The starting design was a nanobody (VHH) set against a glutathione transferase from Pentapetalae. All structures described here were predicted, and every judgment about binding was computed from their interfaces rather than measured.

Target sequence: MASLYKHEDLPPPLDSTASPPPLFDGTTRLYIAYSCPFAQRVWIIRNYKGLQDKIKLVPINLQNRPAWYKEKVYAGNKVPSLEHNGKVIGESIDLIKYVDSNFEGPSLFPDDPAKRKFGEDLISYLDKFVGGVYTSFQSDPVKEANAQFDYLENALNKFDDGPFFLGQLSLVDIAYIPFVERFQIFLSEAFKYDITAGRPKLALWIEELNKIDAYKVTKTNPKELVEFYKKRFLNDQH

Starting nanobody: QVQLVESGGGLVQPGRSLRLSCAASGYVIIVKAMAWYRQAPGKQRELVASIDFDDSTDYADSVKGRFTISRDNGKNTVYLQMNSLKPEDTAVYYCNVLGSKYWGQGTQVTVSS

Structure prediction before any mutation:
Amino acid sequence: MASLYKHEDLPPPLDSTASPPPLFDGTTRLYIAYSCPFAQRVWIIRNYKGLQDKIKLVPINLQNRPAWYKEKVYAGNKVPSLEHNGKVIGESIDLIKYVDSNFEGPSLFPDDPAKRKFGEDLISYLDKFVGGVYTSFQSDPVKEANAQFDYLENALNKFDDGPFFLGQLSLVDIAYIPFVERFQIFLSEAFKYDITAGRPKLALWIEELNKIDAYKVTKTNPKELVEFYKKRFLNDQH
Amino acid sequence: QVQLVESGGGLVQPGRSLRLSCAASGYVIIVKAMAWYRQAPGKQRELVASIDFDDSTDYADSVKGRFTISRDNGKNTVYLQMNSLKPEDTAVYYCNVLGSKYWGQGTQVTVSS
């Protein structure tokens, strides 16, 4: 299915010197950071549904955040958040479900009860997947991350109408790809670990997602990611 | 289900330091944004410091420059380093998964000569 993605020039991130947009003026705004994998989930679904004109993108500089963001938009002071209908909603998994059900565009969750149940199970596994791989960075990823990527490989074999977890592209793929993208980059660079070796379904899944413009334009900078992960996970004595 | 356990509180003299620890169950520290709150007698619970997934931090004005939040992903632990302690820092300090209902039971910090 062809993406509804519309080309746009990405705005520069707002820092502590920037004035707020006209908050709560009826405009729907998605607050992100371009490097944030959680925000990327919502950014992808916005793009995939062709909502670039309906949901304004507001990137935040996380290292120098505007005071008005915490004070007037989202007290949690984190991204993503969605300003819609006079309210601000946070939490990326809640937000991708919210956008899927409250905005036009192709549905990203199937009607089939078995696929819905499996999708819910995969969403529930996210923290264990992400945490398990993160934890492996401080020990032996070659030994300790295998189970997590084997889990994804097996999950991609659940239905025979792939290449996506639930057959067609869904919220599950969107929830996972920001982290799999980063893990592929970092594990290859820092540990010479190819997450797709011996995992043909995972390899196909990554390849097919990289054909989707709505996702491609959101991808992280590999060099910046590697430096960030080294600092966060390999320099724990500060 | 999330369990948070604080430790490291105690009685200290003004100007001294303490380091609080918050141990968490599961993958909470490494995946979620975390916060330290405090509650002094007769006052509302207030946010002291927070740390996001990218290790970006935020602090209450009353503690800026004196307190540092950090995390150790290998130990699934969040820390609050409290330097130059003042009597007004006396409170029960709580660990929290930021924006959630998950709280520790608290650890008492008392700053008194």

Residues are numbered sequentially along each chain, not by an antibody scheme. The nanobody sat mainly on its CDR1 and CDR2 loops. In CDR1, Tyr27, Ile30 and Val31 lay along the target helix running through Asp127 and Tyr134, while Lys32 formed a salt bridge with that aspartate.

In CDR2, Phe53 nestled against the target's Cys36, Pro37, Phe38 and Leu62. The binder's Asp52, Asp55 and Asp58 paired with the target's Arg65, Arg232 and Lys70, respectively. From CDR3, Leu98 rested on target Gly76.

## Candidate 1: Ala33Met

The binder was altered by Ala33Met in CDR1, and its predicted grip on the target loosened. Alanine had only grazed target Lys78, and with methionine the nanobody could not be placed reliably. The longer side chain may have lacked room. The starting design remained the current lead.

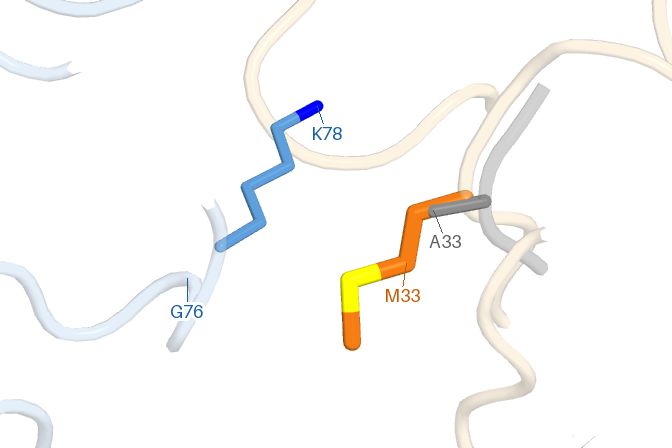
Ala33Met is shown near target Gly76 and Lys78, with the old side chain gray, the new one orange and the target's residues blue. Throughout, dashed lines are the polar contacts of just the one model drawn; the description keeps to bonds found in a majority of the models.

## Candidate 2: Asp55Pro

Asp55Pro in CDR2 was predicted to disfavor complex formation. The aspartate had formed a salt bridge with target Arg232, whereas the proline variant had no dependable binding arrangement. Proline removes the charge and restricts the backbone, and either effect could have been responsible. Asp55 stayed.

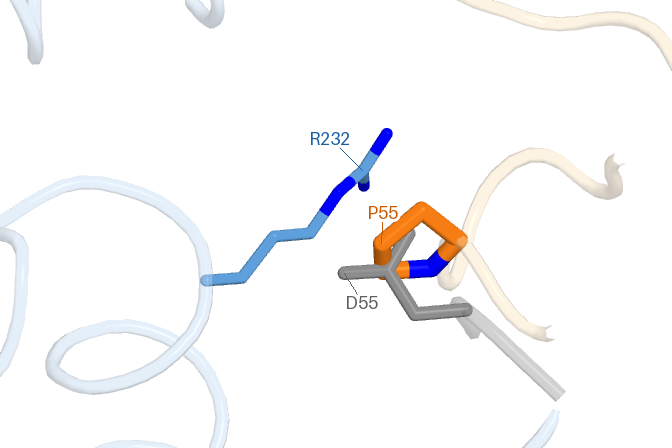
Asp55Pro is shown beside target Arg232.

## Candidate 3: Asp58Glu

There was reason to expect that Asp58Glu in CDR2 made binding weaker. Aspartate had lain against target Lys70, pairing with its charge, and had hydrogen-bonded to target Asn77. With glutamate, the modelled complex became uncertain. Since the charge was unchanged, the extra methylene probably spoiled the geometry. The replacement was dropped.

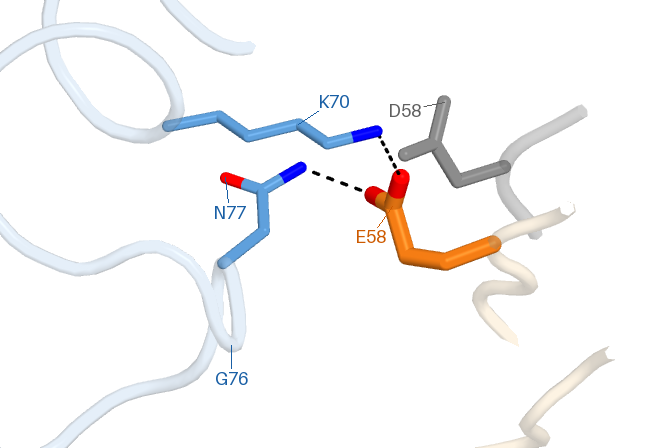
Asp58Glu appears with target Lys70, Gly76 and Asn77.

## Candidate 4: Lys32Arg

When Lys32Arg was made in CDR1, predicted binding went up sharply. Arginine kept lysine's salt bridge to target Asp127 and also packed against that residue. Its flat guanidinium group can meet a carboxylate over a broader surface than lysine's amine, which may explain the advantage.

Neighboring contacts shifted too. Binder Tyr27 left the target's Lys128, Gly131 and Gly132 and hydrogen-bonded to Asp127. Binder Val28 settled onto target Gly131, and binder Val31 reached target Tyr134. This candidate became the current lead.

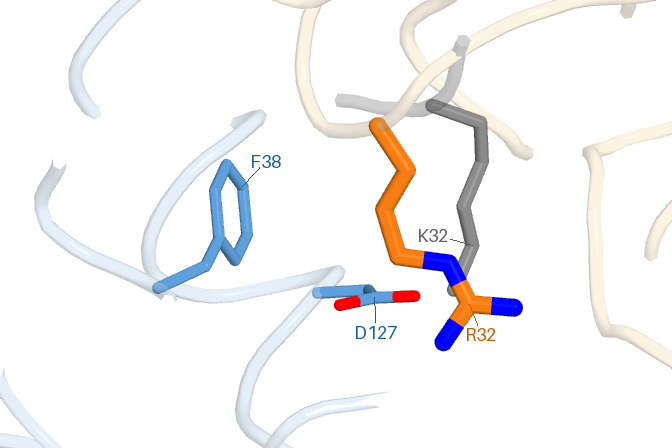
Lys32Arg is shown with target Phe38 and Asp127.

## Candidate 5: Tyr27Leu

For Tyr27Leu in CDR1, binding was expected to fall steeply. Tyrosine had both leaned on target Asp127 and hydrogen-bonded to it. Leucine, shorter and without a hydroxyl, found no lasting partner, and binder Arg32 lost its packing against the same aspartate. Binder Leu98 gained contacts with target Gly76 and Lys78, but these apparently did not compensate. Tyr27 was retained.

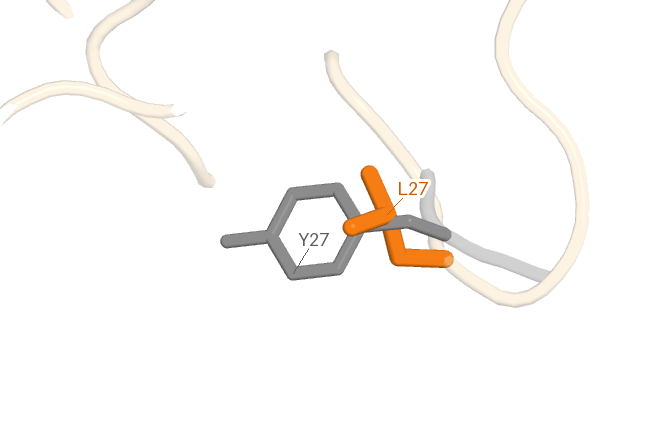
Tyr27Leu is shown with the old binder laid onto the new pose and no target residue near enough to draw.

## Candidate 6: Asp58Trp

The current lead was altered by Asp58Trp in CDR2, which loosened its modelled grip. Tryptophan lay against target Lys70 and Asn77 but made neither the salt bridge nor the hydrogen bond of aspartate. A backbone hydrogen bond between binder Tyr59 and target Lys70 also disappeared. Together with the glutamate result, this suggested a need for both negative charge and short reach. Asp58 stayed.

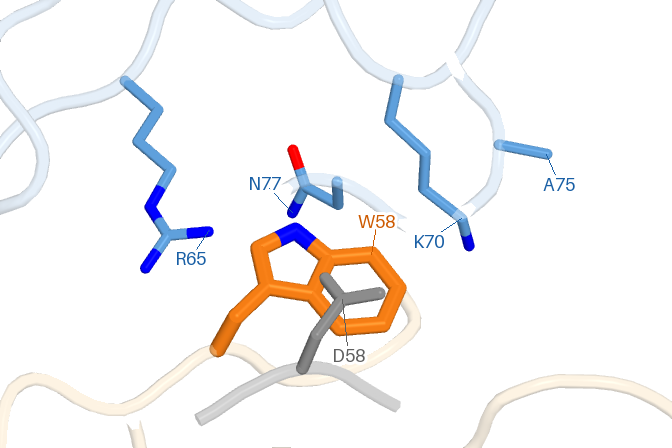
Asp58Trp appears among target Arg65, Lys70, Ala75 and Asn77.

## Candidate 7: Val28Ile

Val28Ile in CDR1 was predicted to disfavor complex formation strongly. Valine had rested on target Gly131, whereas isoleucine met target Asp127 instead. A glycine lets a partner approach a helix closely, so even one added carbon may have disturbed the seating of the loop. The current lead kept valine.

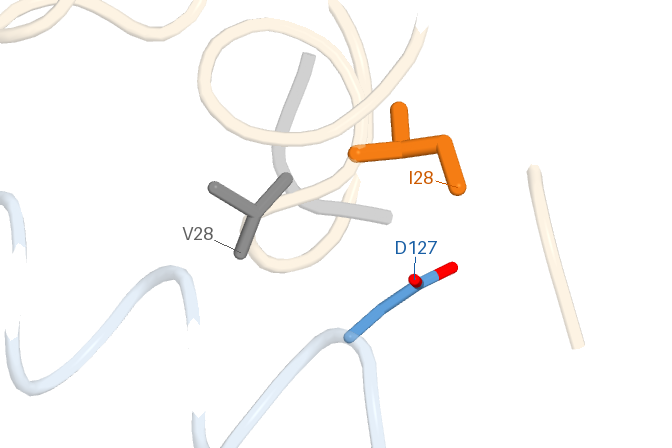
Val28Ile is shown near target Asp127, with the old binder laid onto the new pose.

## Candidate 8: Ala33Trp

There was reason to expect that Ala33Trp in CDR1 made binding much weaker. In the current lead, alanine sat against target Lys78, but tryptophan gave no trustworthy placement of the nanobody. As with methionine, the simplest inference was that this site could not hold a large side chain. Alanine remained.

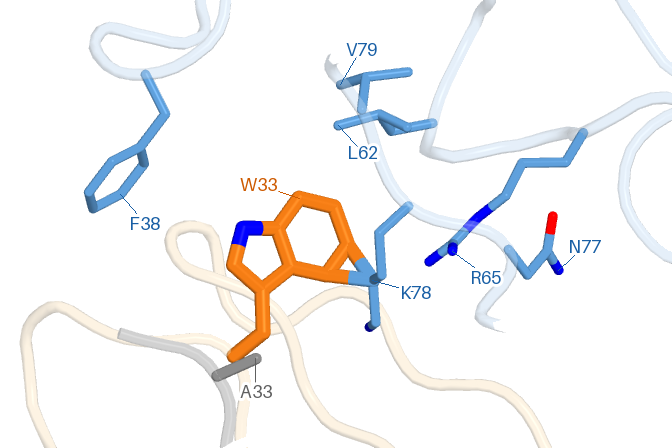
Ala33Trp is shown among target Phe38, Leu62, Arg65, Asn77, Lys78 and Val79.

## Candidate 9: Ile30Trp

When Ile30Trp was made in CDR1, computed binding went down sharply. Isoleucine had fitted against the aromatic rings of target Tyr134 and Phe233. With tryptophan, the binder's position was too uncertain to assign contacts. The patch was hydrophobic, but a rigid indole was probably too bulky for it. The replacement was discarded.

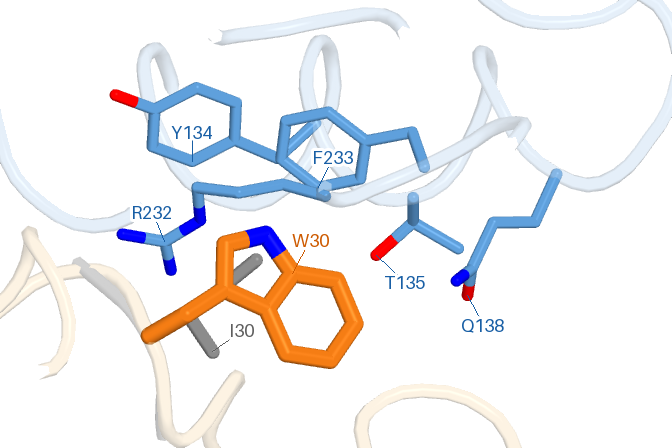
Ile30Trp appears with target Tyr134, Thr135, Gln138, Arg232 and Phe233.

## Candidate 10: Phe53Trp

For Phe53Trp in CDR2, binding was expected to rise. Tryptophan preserved phenylalanine's contacts with target Cys36, Pro37 and Phe38, along with the backbone hydrogen bond to target Arg232. It also reached the target's Ser35 and Phe228. The larger ring system seemed to fill this mostly nonpolar site more completely. The candidate became the current lead, carrying both Arg32 and Trp53.

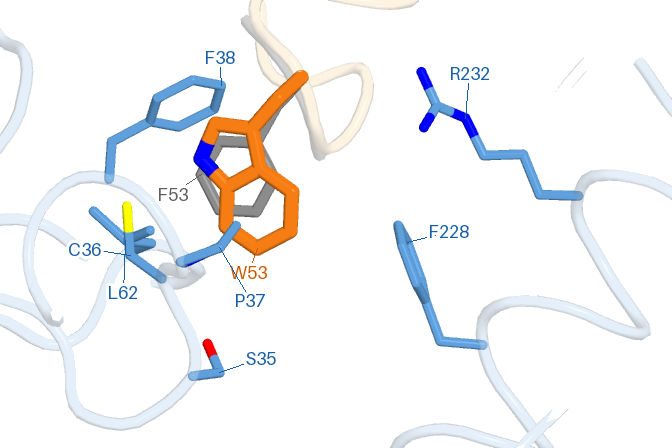
Phe53Trp is shown with target Ser35, Cys36, Pro37, Phe38, Leu62, Phe228 and Arg232.

## Candidate 11: Asp52Glu

The binder was altered by Asp52Glu in CDR2, and its predicted hold slackened. By this stage, the aspartate only brushed target Lys78 and Arg232. Glutamate made fuller contact with that lysine, so the contacts did not explain the decline. The current lead was unchanged.

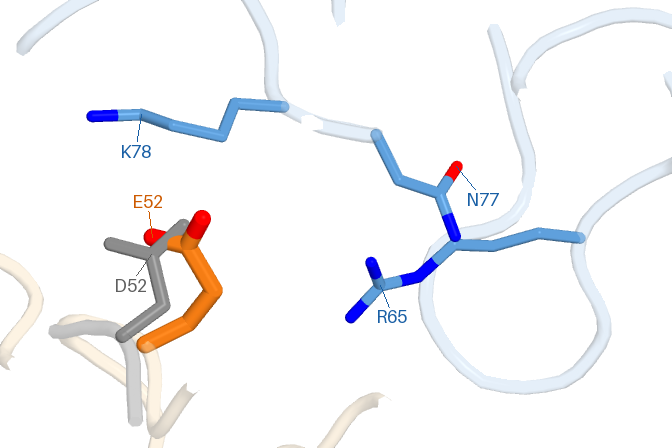
Asp52Glu is shown near target Arg65, Asn77 and Lys78.

## Candidate 12: Leu98Tyr

Leu98Tyr in CDR3 was predicted to favor complex formation. Both leucine and tyrosine lay against target Lys78, and the gains appeared around them: the binder's Ala33 and Asp52 now packed against that lysine, and its Ser50 hydrogen-bonded to it. The aromatic ring may have held the flexible lysine where these residues could reach it. Tyr98 joined Arg32 and Trp53 in the current lead.

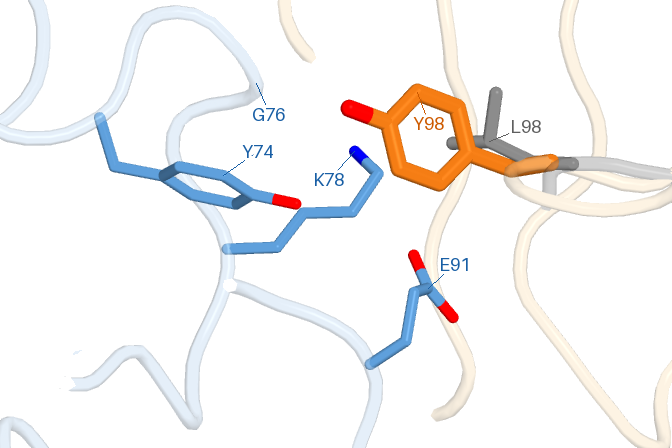
Leu98Tyr appears with target Tyr74, Gly76, Lys78 and Glu91.

## Candidate 13: Ile30Pro

There was reason to expect that Ile30Pro in CDR1 made binding weaker. Proline made a backbone hydrogen bond with target Arg232 but gave up isoleucine's packing against target Tyr134 and Phe233. Binder Tyr27 moved from target Asp127 to Gly131, which binder Val28 no longer touched, and binder Lys64 came near the like charge of target Lys70.

Proline probably reshaped the loop. Since tryptophan had also fared poorly, the site seemed to suit a medium-sized hydrophobic residue on an ordinary backbone. Ile30 stayed.

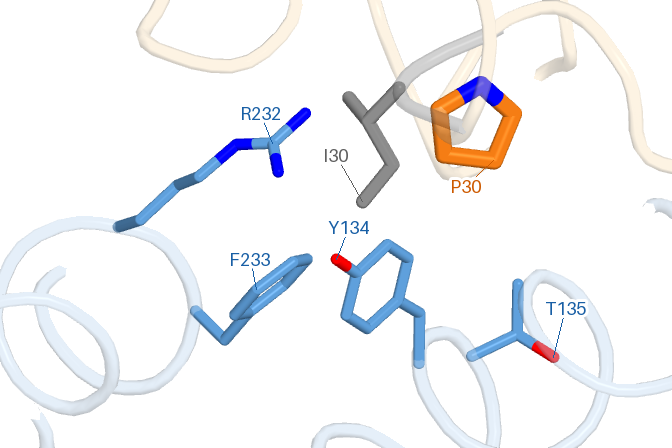
Ile30Pro is shown with target Tyr134, Thr135, Arg232 and Phe233.

## Candidate 14: Asp52Glu alongside Tyr98

When Asp52Glu was made in the current lead, which now carried Tyr98, predicted binding went down. Glutamate kept aspartate's contact with target Lys78 and added a salt bridge, but binder Ala33 and Ser50 lost their contacts with that lysine. The longer acid may have drawn it away from them, so that the new charge pair cost more than it supplied. Asp52 was kept.

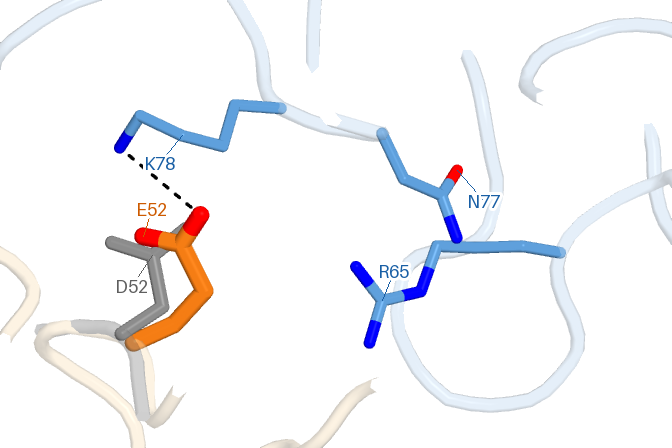
Asp52Glu appears beside target Arg65, Asn77 and Lys78.

## Candidate 15: Val31Leu

For Val31Leu in CDR1, binding was expected to fall a long way. Valine had touched the target's Asp127, Val130 and Tyr134. Leucine kept Tyr134 but otherwise turned to the target's Phe228, Tyr229 and Phe233, while binder Arg32 lost its packing against Asp127. The longer side chain may have shifted CDR1 from its seat on the helix, despite the new hydrophobic contacts. The replacement was not kept.

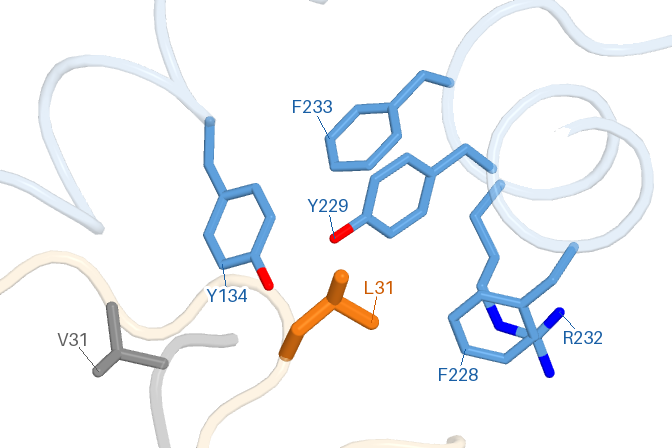
Val31Leu is shown with target Tyr134, Phe228, Tyr229, Arg232 and Phe233, the old binder laid onto the new pose.

## Candidate 16: Trp53Val

The binder was altered by Trp53Val in CDR2, and its computed grip loosened. Valine retained contact with target Phe38 and the backbone hydrogen bond to target Arg232, but no longer reached the target's Ser35, Cys36, Pro37 or Phe228. Elsewhere, binder Tyr98 gained a hydrogen bond to target Tyr74, and binder Asp52 lost its packing against target Lys78. The small side chain probably left its site underfilled, consistent with the earlier gain from enlarging it. Trp53 remained.

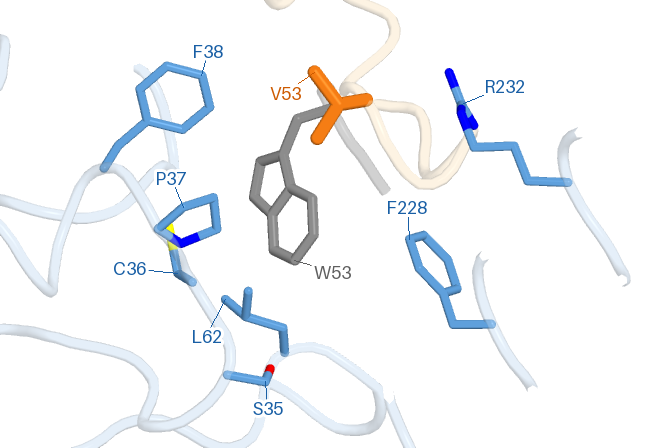
Trp53Val appears with target Ser35, Cys36, Pro37, Phe38, Leu62, Phe228 and Arg232.

## The resulting design and its interface

The best design was candidate 12, which combined Lys32Arg, Phe53Trp and Leu98Tyr. It was predicted to bind far better than the starting nanobody, and its interface was modelled with confidence.

Final sequence: QVQLVESGGGLVQPGRSLRLSCAASGYVIIVRAMAWYRQAPGKQRELVASIDWDDSTDYADSVKGRFTISRDNGKNTVYLQMNSLKPEDTAVYYCNVYGSKYWGQGTQVTVSS

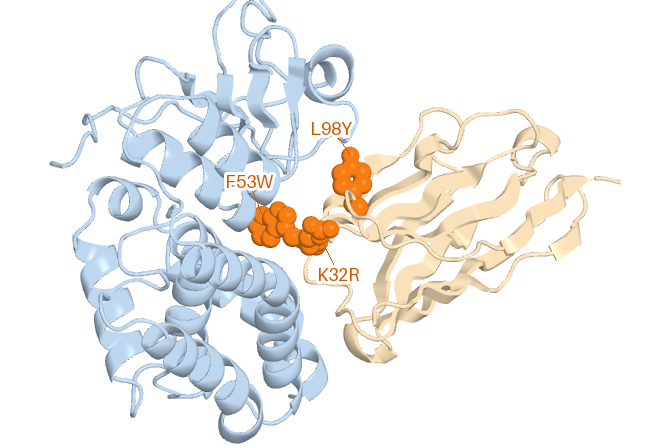
The whole final complex is shown with the target pale blue, the binder pale orange and the side chains that differ from the start as orange spheres.

Along the target helix bearing Asp127, the predictions favored arginine at binder position 32 and tyrosine at 27, both engaging that aspartate. Beside them, the binder's compact, branched Val28, Ile30 and Val31 suited the surface formed by target Val130, Gly131, Tyr134 and Phe233.

Large aromatics were favored at binder position 53, where tryptophan reached from the target's Ser35–Phe38 stretch to Phe228, and at 98, where tyrosine joined the binder's small Ala33, Ser50 and Asp52 around target Lys78. Aspartates at binder positions 55 and 58 matched target Arg232 and Lys70.

The predictions argued against bulk at binder positions 30, 33 and 58, proline at 30 or 55, and smaller aliphatic residues in place of the rings at 27 and 53. They also disfavored lengthening Val28, Val31, Asp52 or Asp58 by even one carbon, which suggested that at these positions the target needed the matching size as well as the matching chemistry.